# Nanobody substitutions against an ECF sigma-24 subunit

The target was the RNA polymerase sigma-24 subunit (ECF subfamily) from Natranaerobiales, or possibly one domain of it.

Target sequence: MIAAKGVQTKLTTEIQVQKAVKGDEDSFVNLIQSRKEKMYRIAFSYVKNKEDALDVVQEVTYKVYISIDKLKQPEYFDTWLVKITINTAVNYIKSNNKYVYMEANKEVRDSRYNKDEIVEMMDLNNALDNLEQKNKEIIILKSFEDLKFKEISEILGYPLNTVKTNFYRGLKKIKDNLEGGYNSEG

Starting nanobody, numbered sequentially along the chain: QVQLQESGGGLVQAGGSLRLSCAASGTSEKIFAMGWYRQAPGKEREFVATIALLGDTYYADSVKGRFTISRDNAKNTVYLQMNSLKPEDTAVYYCAVGLGPRYRYEGDYDYWGQGTQVTVSS

Computed backbone of the complex, before any changes:
Amino acid sequence: MIAAKGVQTKLTTEIQVQKAVKGDEDSFVNLIQSRKEKMYRIAFSYVKNKEDALDVVQEVTYKVYISIDKLKQPEYFDTWLVKITINTAVNYIKSNNKYVYMEANKEVRDSRYNKDEIVEMMDLNNALDNLEQKNKEIIILKSFEDLKFKEISEILGYPLNTVKTNFYRGLKKIKDNLEGGYNSEG
Amino acid sequence: QVQLQESGGGLVQAGGSLRLSCAASGTSEKIFAMGWYRQAPGKEREFVATIALLGDTYYADSVKGRFTISRDNAKNTVYLQMNSLKPEDTAVYYCAVGLGPRYRYEGDYDYWGQGTQVTVSS
Repeated sequence: MIAAKGVQTKLTTEIQVQKAVKGDEDSFVNLIQSRKEKMYRIAFSYVKNKEDALDVVQEVTYKVYISIDKLKQPEYFDTWLVKITINTAVNYIKSNNKYVYMEANKEVRDSRYNKDEIVEMMDLNNALDNLEQKNKEIIILKSFEDLKFKEISEILGYPLNTVKTNFYRGLKKIKDNLEGGYNSEG
Repeated sequence: QVQLQESGGGLVQAGGSLRLSCAASGTSEKIFAMGWYRQAPGKEREFVATIALLGDTYYADSVKGRFTISRDNAKNTVYLQMNSLKPEDTAVYYCAVGLGPRYRYEGDYDYWGQGTQVTVSS
């Protein structure tokens, strides 16, 4: 029964995608409306506030609306939507950070301290942040969106074993934080 | 290019109703949001209502509960059902269309109609 529902849902989605590719806007609206909460959760994990996450969802809807006729394989719609959502959220952060940075009073950093060491420290911090963000992305996609590891590998562009390793590493970090919290309360 | 044609304006007694329509045409333009603004003589143009592609609607406080916006995506047409009309609703009503991802502000709309006069007599 559950397996039969899963197969019927995939067929219904492919039919709706095929219609949307041909310009059926009611099918497009249905596809997006049924996935709006998923898009929001993904966007929120990046931008971390409600209004920005809604802006990302609106922008994703626009990008999909103008480009769905270029989707060649309907079965890839959900993966494609998640990828657009992630890319849009990341670009949203970069654009807003750029505007805030350019509009804020700039403080001159002491460049004598060590320009090359500062650059290397920033690169290391970015790598650590990217690694932590990778774990977060994989956990969200696996745990909340019920995607298979192979699908996550295709969406994020990481090797399958890397996806699995980072998923379990992220789970371990969550468990360690929870166990530390219990012990601290005691 | 998107071209907009409003219709449905006219003279009506206070308490009456009108339905405005705006048909958008253009060979390659996809329309994300459609809305209505109005401008009374001597006043700045003000927001009335907007409907997004997914059906989300937004209304000015002055028209909530009296006006209903809807759209027909197949016809690229937006409608404004105006009920319980007041003399204060007298204005030229403009259709606006947004092709970009944002539609919160007047500047987010890319194309505007010529306007249709609505006159509400007391």

All structures and binding changes here were predicted by a computational model, and none was measured.

## 1. L99F

L99, in the binder's CDR3, only grazed target Y62. All told, the L99F mutant was predicted to bind more strongly, and it became the incumbent. The pose shifted, but F99 still only grazed Y62, so its contacts did not explain the gain.

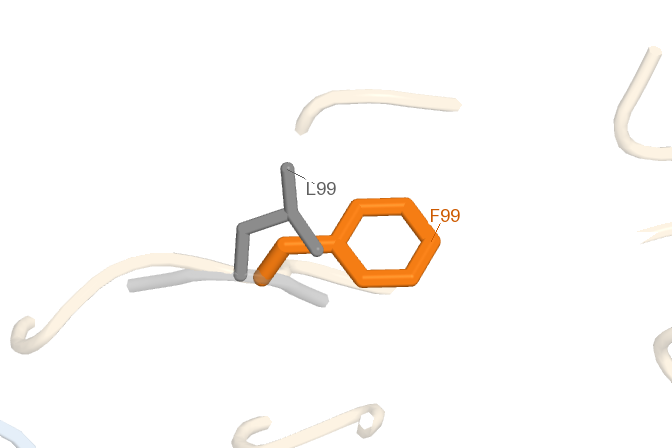
L99F, with the old side chain gray and the new one orange; target residues, blue in these close-ups, were too distant to draw. Here and below, any dashes link polar atoms that lie close in one sampled model; a bond that most other predictions lack is treated as absent in the text.

## 2. P101E

P101, in CDR3, rested against target E59 and Y62. P101E was classified as sharply reducing predicted affinity, and no reliable pose emerged. Glutamate probably removed proline's restraint on the loop while bringing a negative charge close to E59.

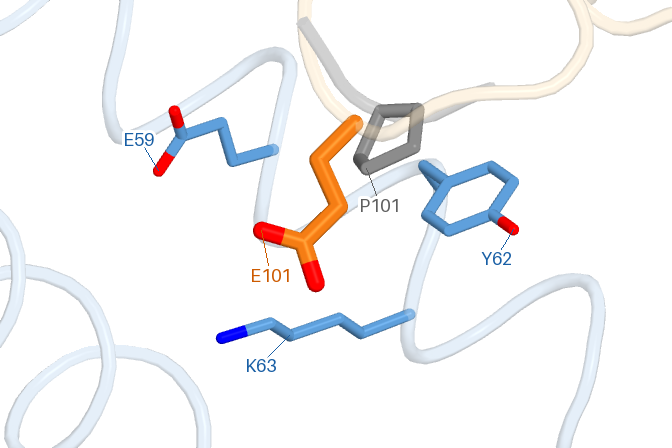
P101E with target E59, Y62 and K63.

## 3. R102E

R102, also in CDR3, had no consistent target contact. Owing to R102E, the modelled complex weakened greatly and lacked a dependable pose. The charge reversal may have been unwelcome near acidic target residues such as E59.

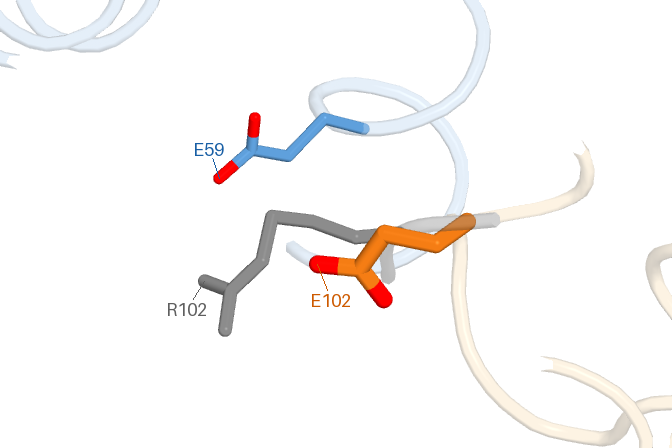
R102E with target E59.

## 4. R104Y

R104, in CDR3, formed a salt bridge with target D55. The model indicated severely impaired binding for R104Y and could not place the binder with confidence. Neutral tyrosine cannot replace that ion pair, which likely mattered.

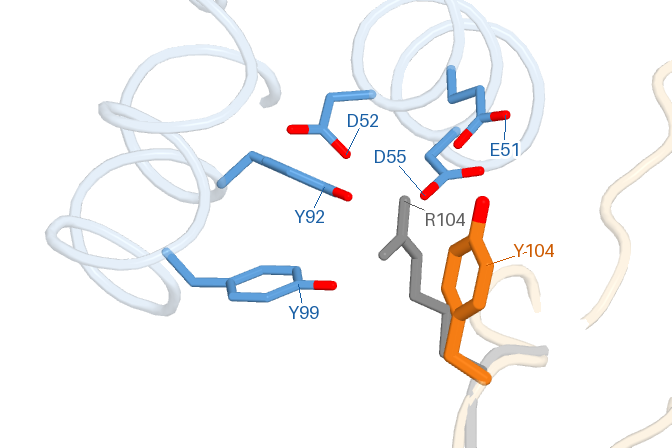
R104Y, laid onto the earlier pose, with target E51, D52, D55, Y92 and Y99.

## 5. F32Q

F32, in CDR1, lay against target T61, Y62 and Y65 and made a backbone hydrogen bond to Q58. F32Q seemed to hurt predicted binding badly, leaving the pose uncertain. Polar glutamine was probably a poor substitute for a phenyl ring beside two tyrosines.

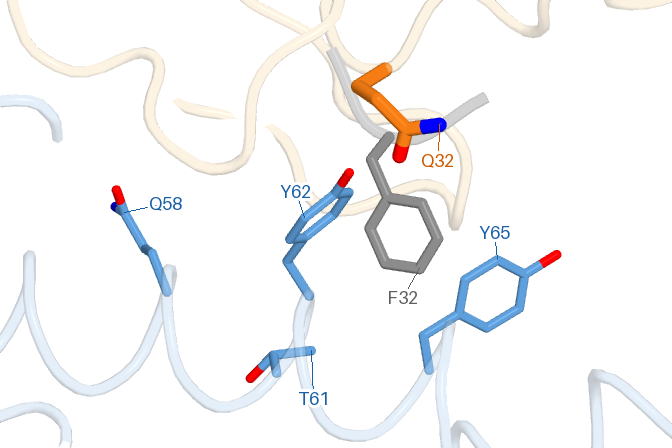
F32Q with target Q58, T61, Y62 and Y65.

## 6. A52L

A52, in CDR2, lightly touched target Q58. All told, the A52L mutant was predicted to bind far more weakly, without a reliable pose. There may have been too little room beside Q58 for leucine.

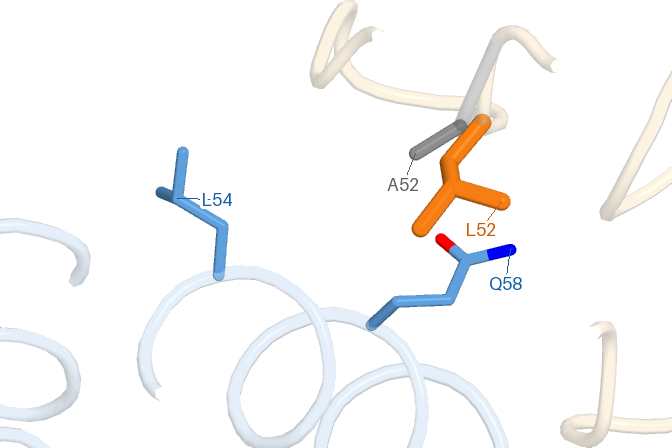
A52L, laid onto the earlier pose, with target L54 and Q58.

## 7. L53H

L53, in CDR2, hydrogen-bonded to target Q58 through its backbone. L53H was classed as strongly reducing predicted affinity, and its placement was uncertain. Histidine has the same backbone groups, so the likelier problem was the fit of its polar ring where a nonpolar side chain had been.

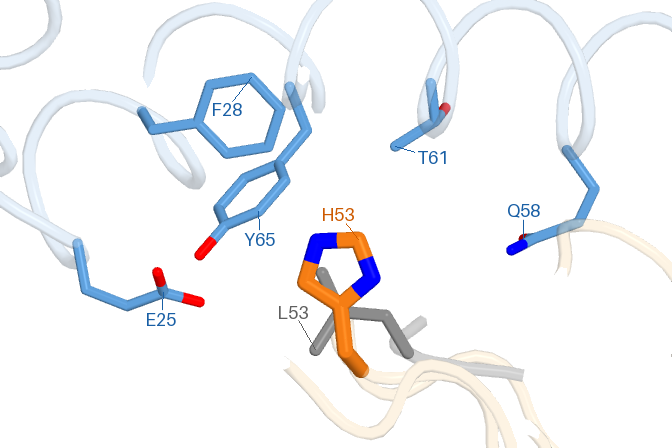
L53H with target E25, F28, Q58, T61 and Y65.

## 8. D56L

D56, in CDR2, formed a salt bridge with target K36 and leaned on target L54. Owing to D56L, the modelled complex weakened. L56 kept the packing, and the binder's own L54 gained a backbone hydrogen bond to target Q33. Neither apparently made up for the lost charge pairing.

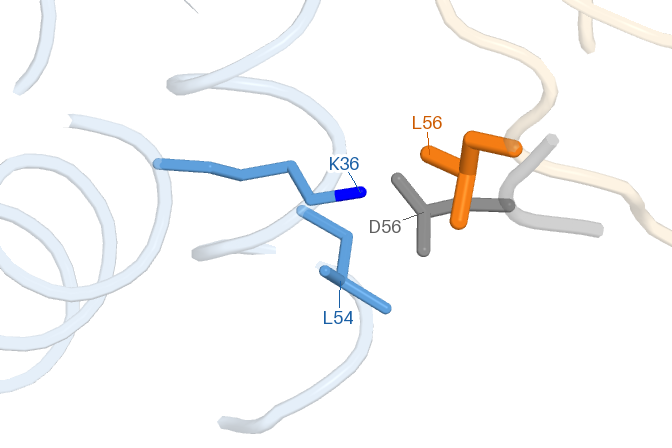
D56L with target K36 and L54.

## 9. A33V

A33, in CDR1, just brushed target Q58. The model indicated essentially unaltered binding for A33V, which was not carried forward. V33 also brushed Q58, and the pose shifted. Binder P101 gained packing and a backbone hydrogen bond with Q58, while binder Y103 lost its packing there; these changes may have cancelled out.

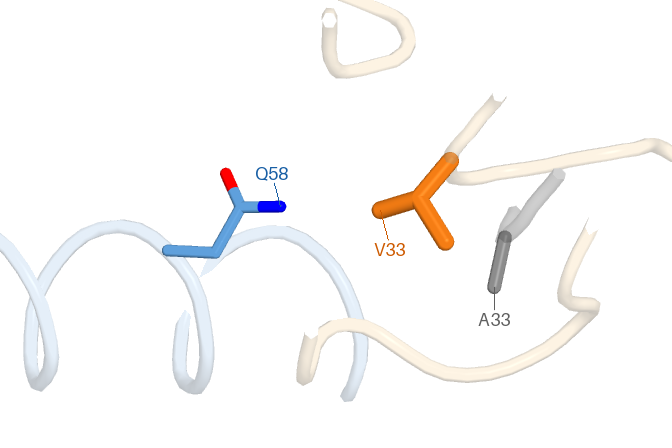
A33V with target Q58.

## 10. Y103P

Y103, in CDR3, hydrogen-bonded to target D55 and packed against Q58. Y103P seemed to hurt predicted binding. Proline still lay against Q58, and binder D56 gained a hydrogen bond to that residue. The bond to D55 was gone, however, which plausibly contributed to the decline.

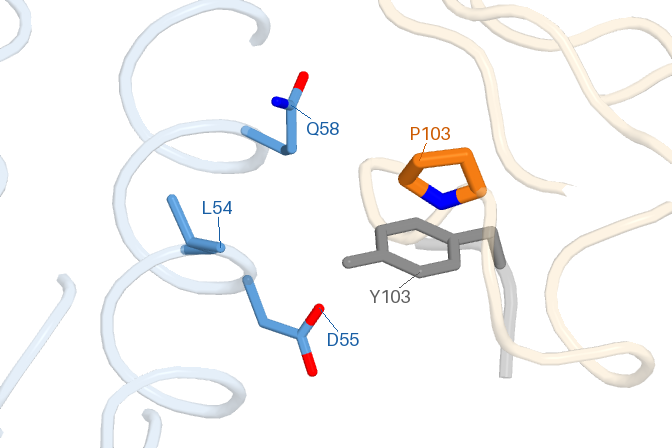
Y103P with target L54, D55 and Q58.

## 11. F32S

The incumbent's F32 contacted target T61, Y62 and Y65, with its backbone bonded to Q58. All told, the F32S mutant was predicted to bind much more weakly, and no trustworthy pose was found. Together with F32Q, this suggested that the site needed a large nonpolar surface.

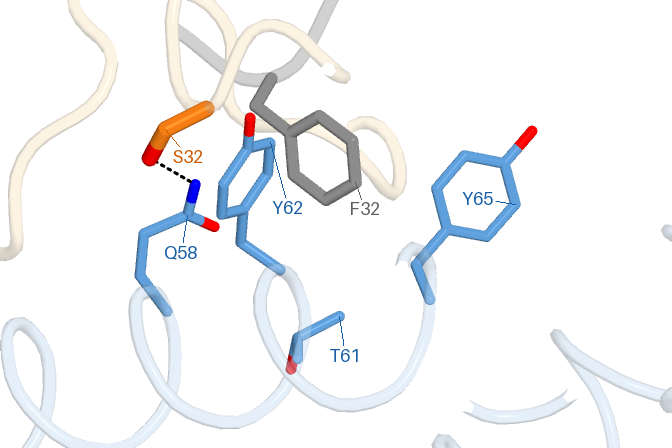
F32S with target Q58, T61, Y62 and Y65.

## 12. Y103S

Binder Y103 spanned target D55 and Q58. Y103S was classified as greatly reducing predicted affinity, with the pose unresolved. Serine has a hydroxyl but was probably too short to reach D55, and it lacked the ring that may have let proline preserve some packing.

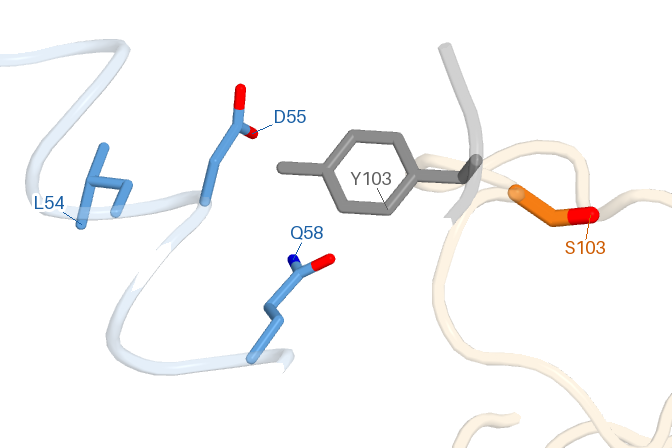
Y103S with target L54, D55 and Q58.

## 13. E29S

E29, in CDR1, made no persistent contact with the target. Owing to E29S, the modelled complex strengthened, and this mutant, L99F/E29S, became the incumbent. S29 made no persistent contact either. Removing a negative charge near a partly acidic surface may have helped, but the contacts offered no explanation.

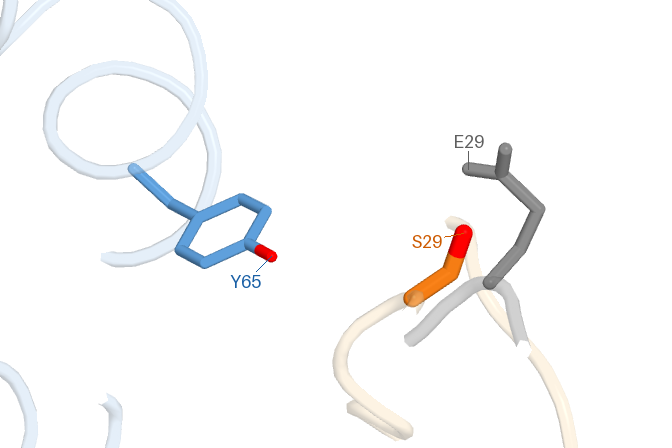
E29S with target Y65.

## 14. R102G

Binder R102 still had no stable partner on the target. The model indicated improved binding for R102G, which joined the incumbent. G102 grazed target Q58. Binder R104 traded a salt bridge with target E51 for packing against it, and binder L54 lost a backbone hydrogen bond to target K36. Glycine's small size and flexibility may have let CDR3 settle better than arginine or glutamate allowed.

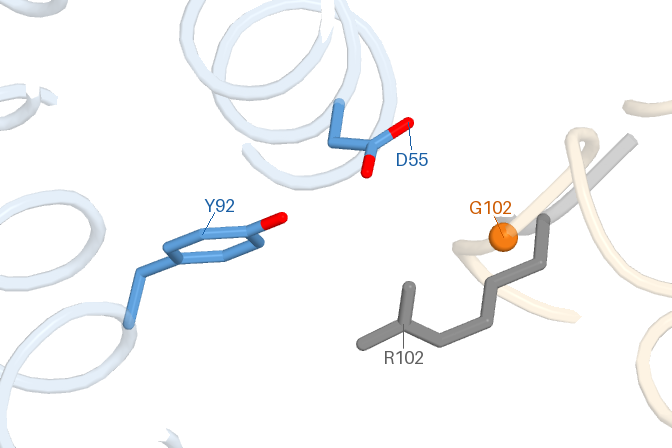
R102G with target D55 and Y92.

## 15. G102I

The incumbent's G102 lightly touched target Q58. G102I seemed to hurt predicted binding severely. The pose moved and I102 found no lasting contact. Binder L53 lost its backbone hydrogen bond to Q58, and binder R104 its packing against target E51. Bulky, beta-branched isoleucine probably restricted a loop conformation that glycine permitted.

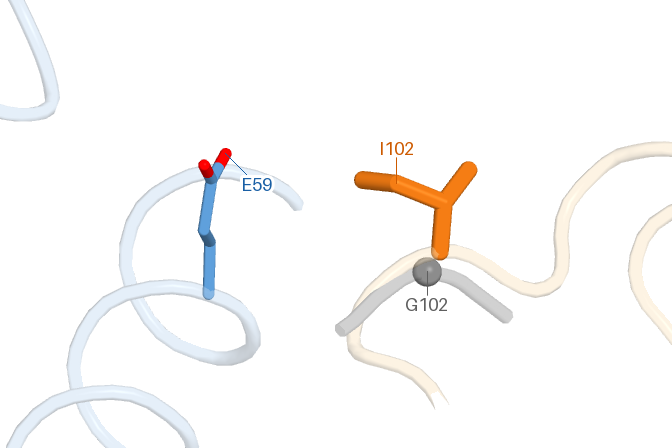
G102I with target E59.

## 16. R104I

Binder R104 now formed salt bridges with target D52 and D55 and packed against E51 and D55. All told, the R104I mutant was predicted to bind far more weakly. In a shifted pose, I104 only skimmed target D55, R109 and R112, although binder P101 gained a backbone hydrogen bond to target Q58. As with tyrosine, losing the positive charge at this acidic patch was the likely cause.

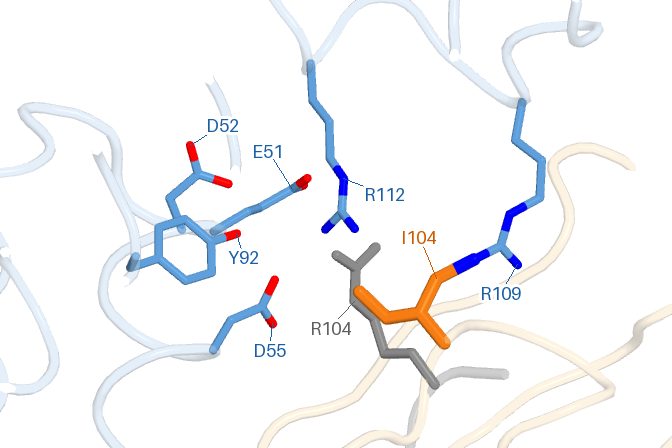
R104I with target E51, D52, D55, Y92, R109 and R112.

## The best design and what the target favored

The best design was E29S/L99F/R102G. It was predicted to bind far better than the starting nanobody, and its interface was modelled with confidence.

Final sequence: QVQLQESGGGLVQAGGSLRLSCAASGTSSKIFAMGWYRQAPGKEREFVATIALLGDTYYADSVKGRFTISRDNAKNTVYLQMNSLKPEDTAVYYCAVGFGPGYRYEGDYDYWGQGTQVTVSS

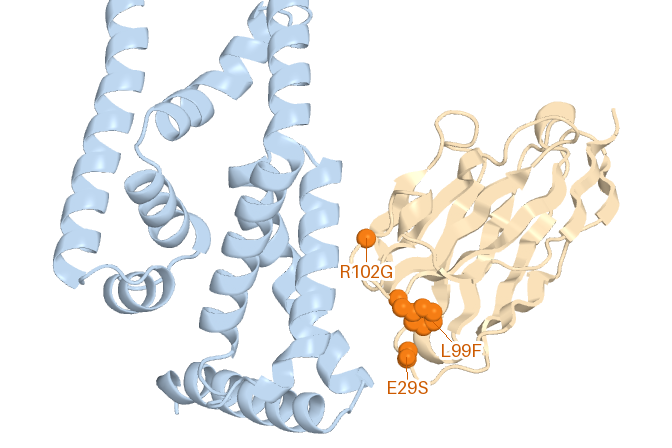
The final complex, with the target pale blue, the binder pale orange and the side chains changed from the start as orange spheres.

The predictions favored an aromatic anchor at binder position 32, against target T61, Y62 and Y65, with P101 packed on target E59 and Y62. Target Q58 was a hub on this helical surface: it hydrogen-bonded to the backbones of binder F32 and L53 and packed against binder A52 and Y103. Position 52 did best small, 53 nonpolar and 103 as tyrosine.

Complementary charges were also favored, with binder R104 at target D52 and D55, and binder D56 at target K36. Three further binder contacts went untested: K30 with target E25 and Y65, L54 with target I32, Q33 and K36, and Y58 with target E51.

The predicted gains came from positions with little direct contact, through serine at 29, phenylalanine at 99 and glycine at 102. The predictions argued against polar replacements for F32 or L53, leucine-sized bulk at 52, glutamate at 101 or 102, isoleucine at 102, a smaller side chain at 103, and removing the charge at 56 or 104.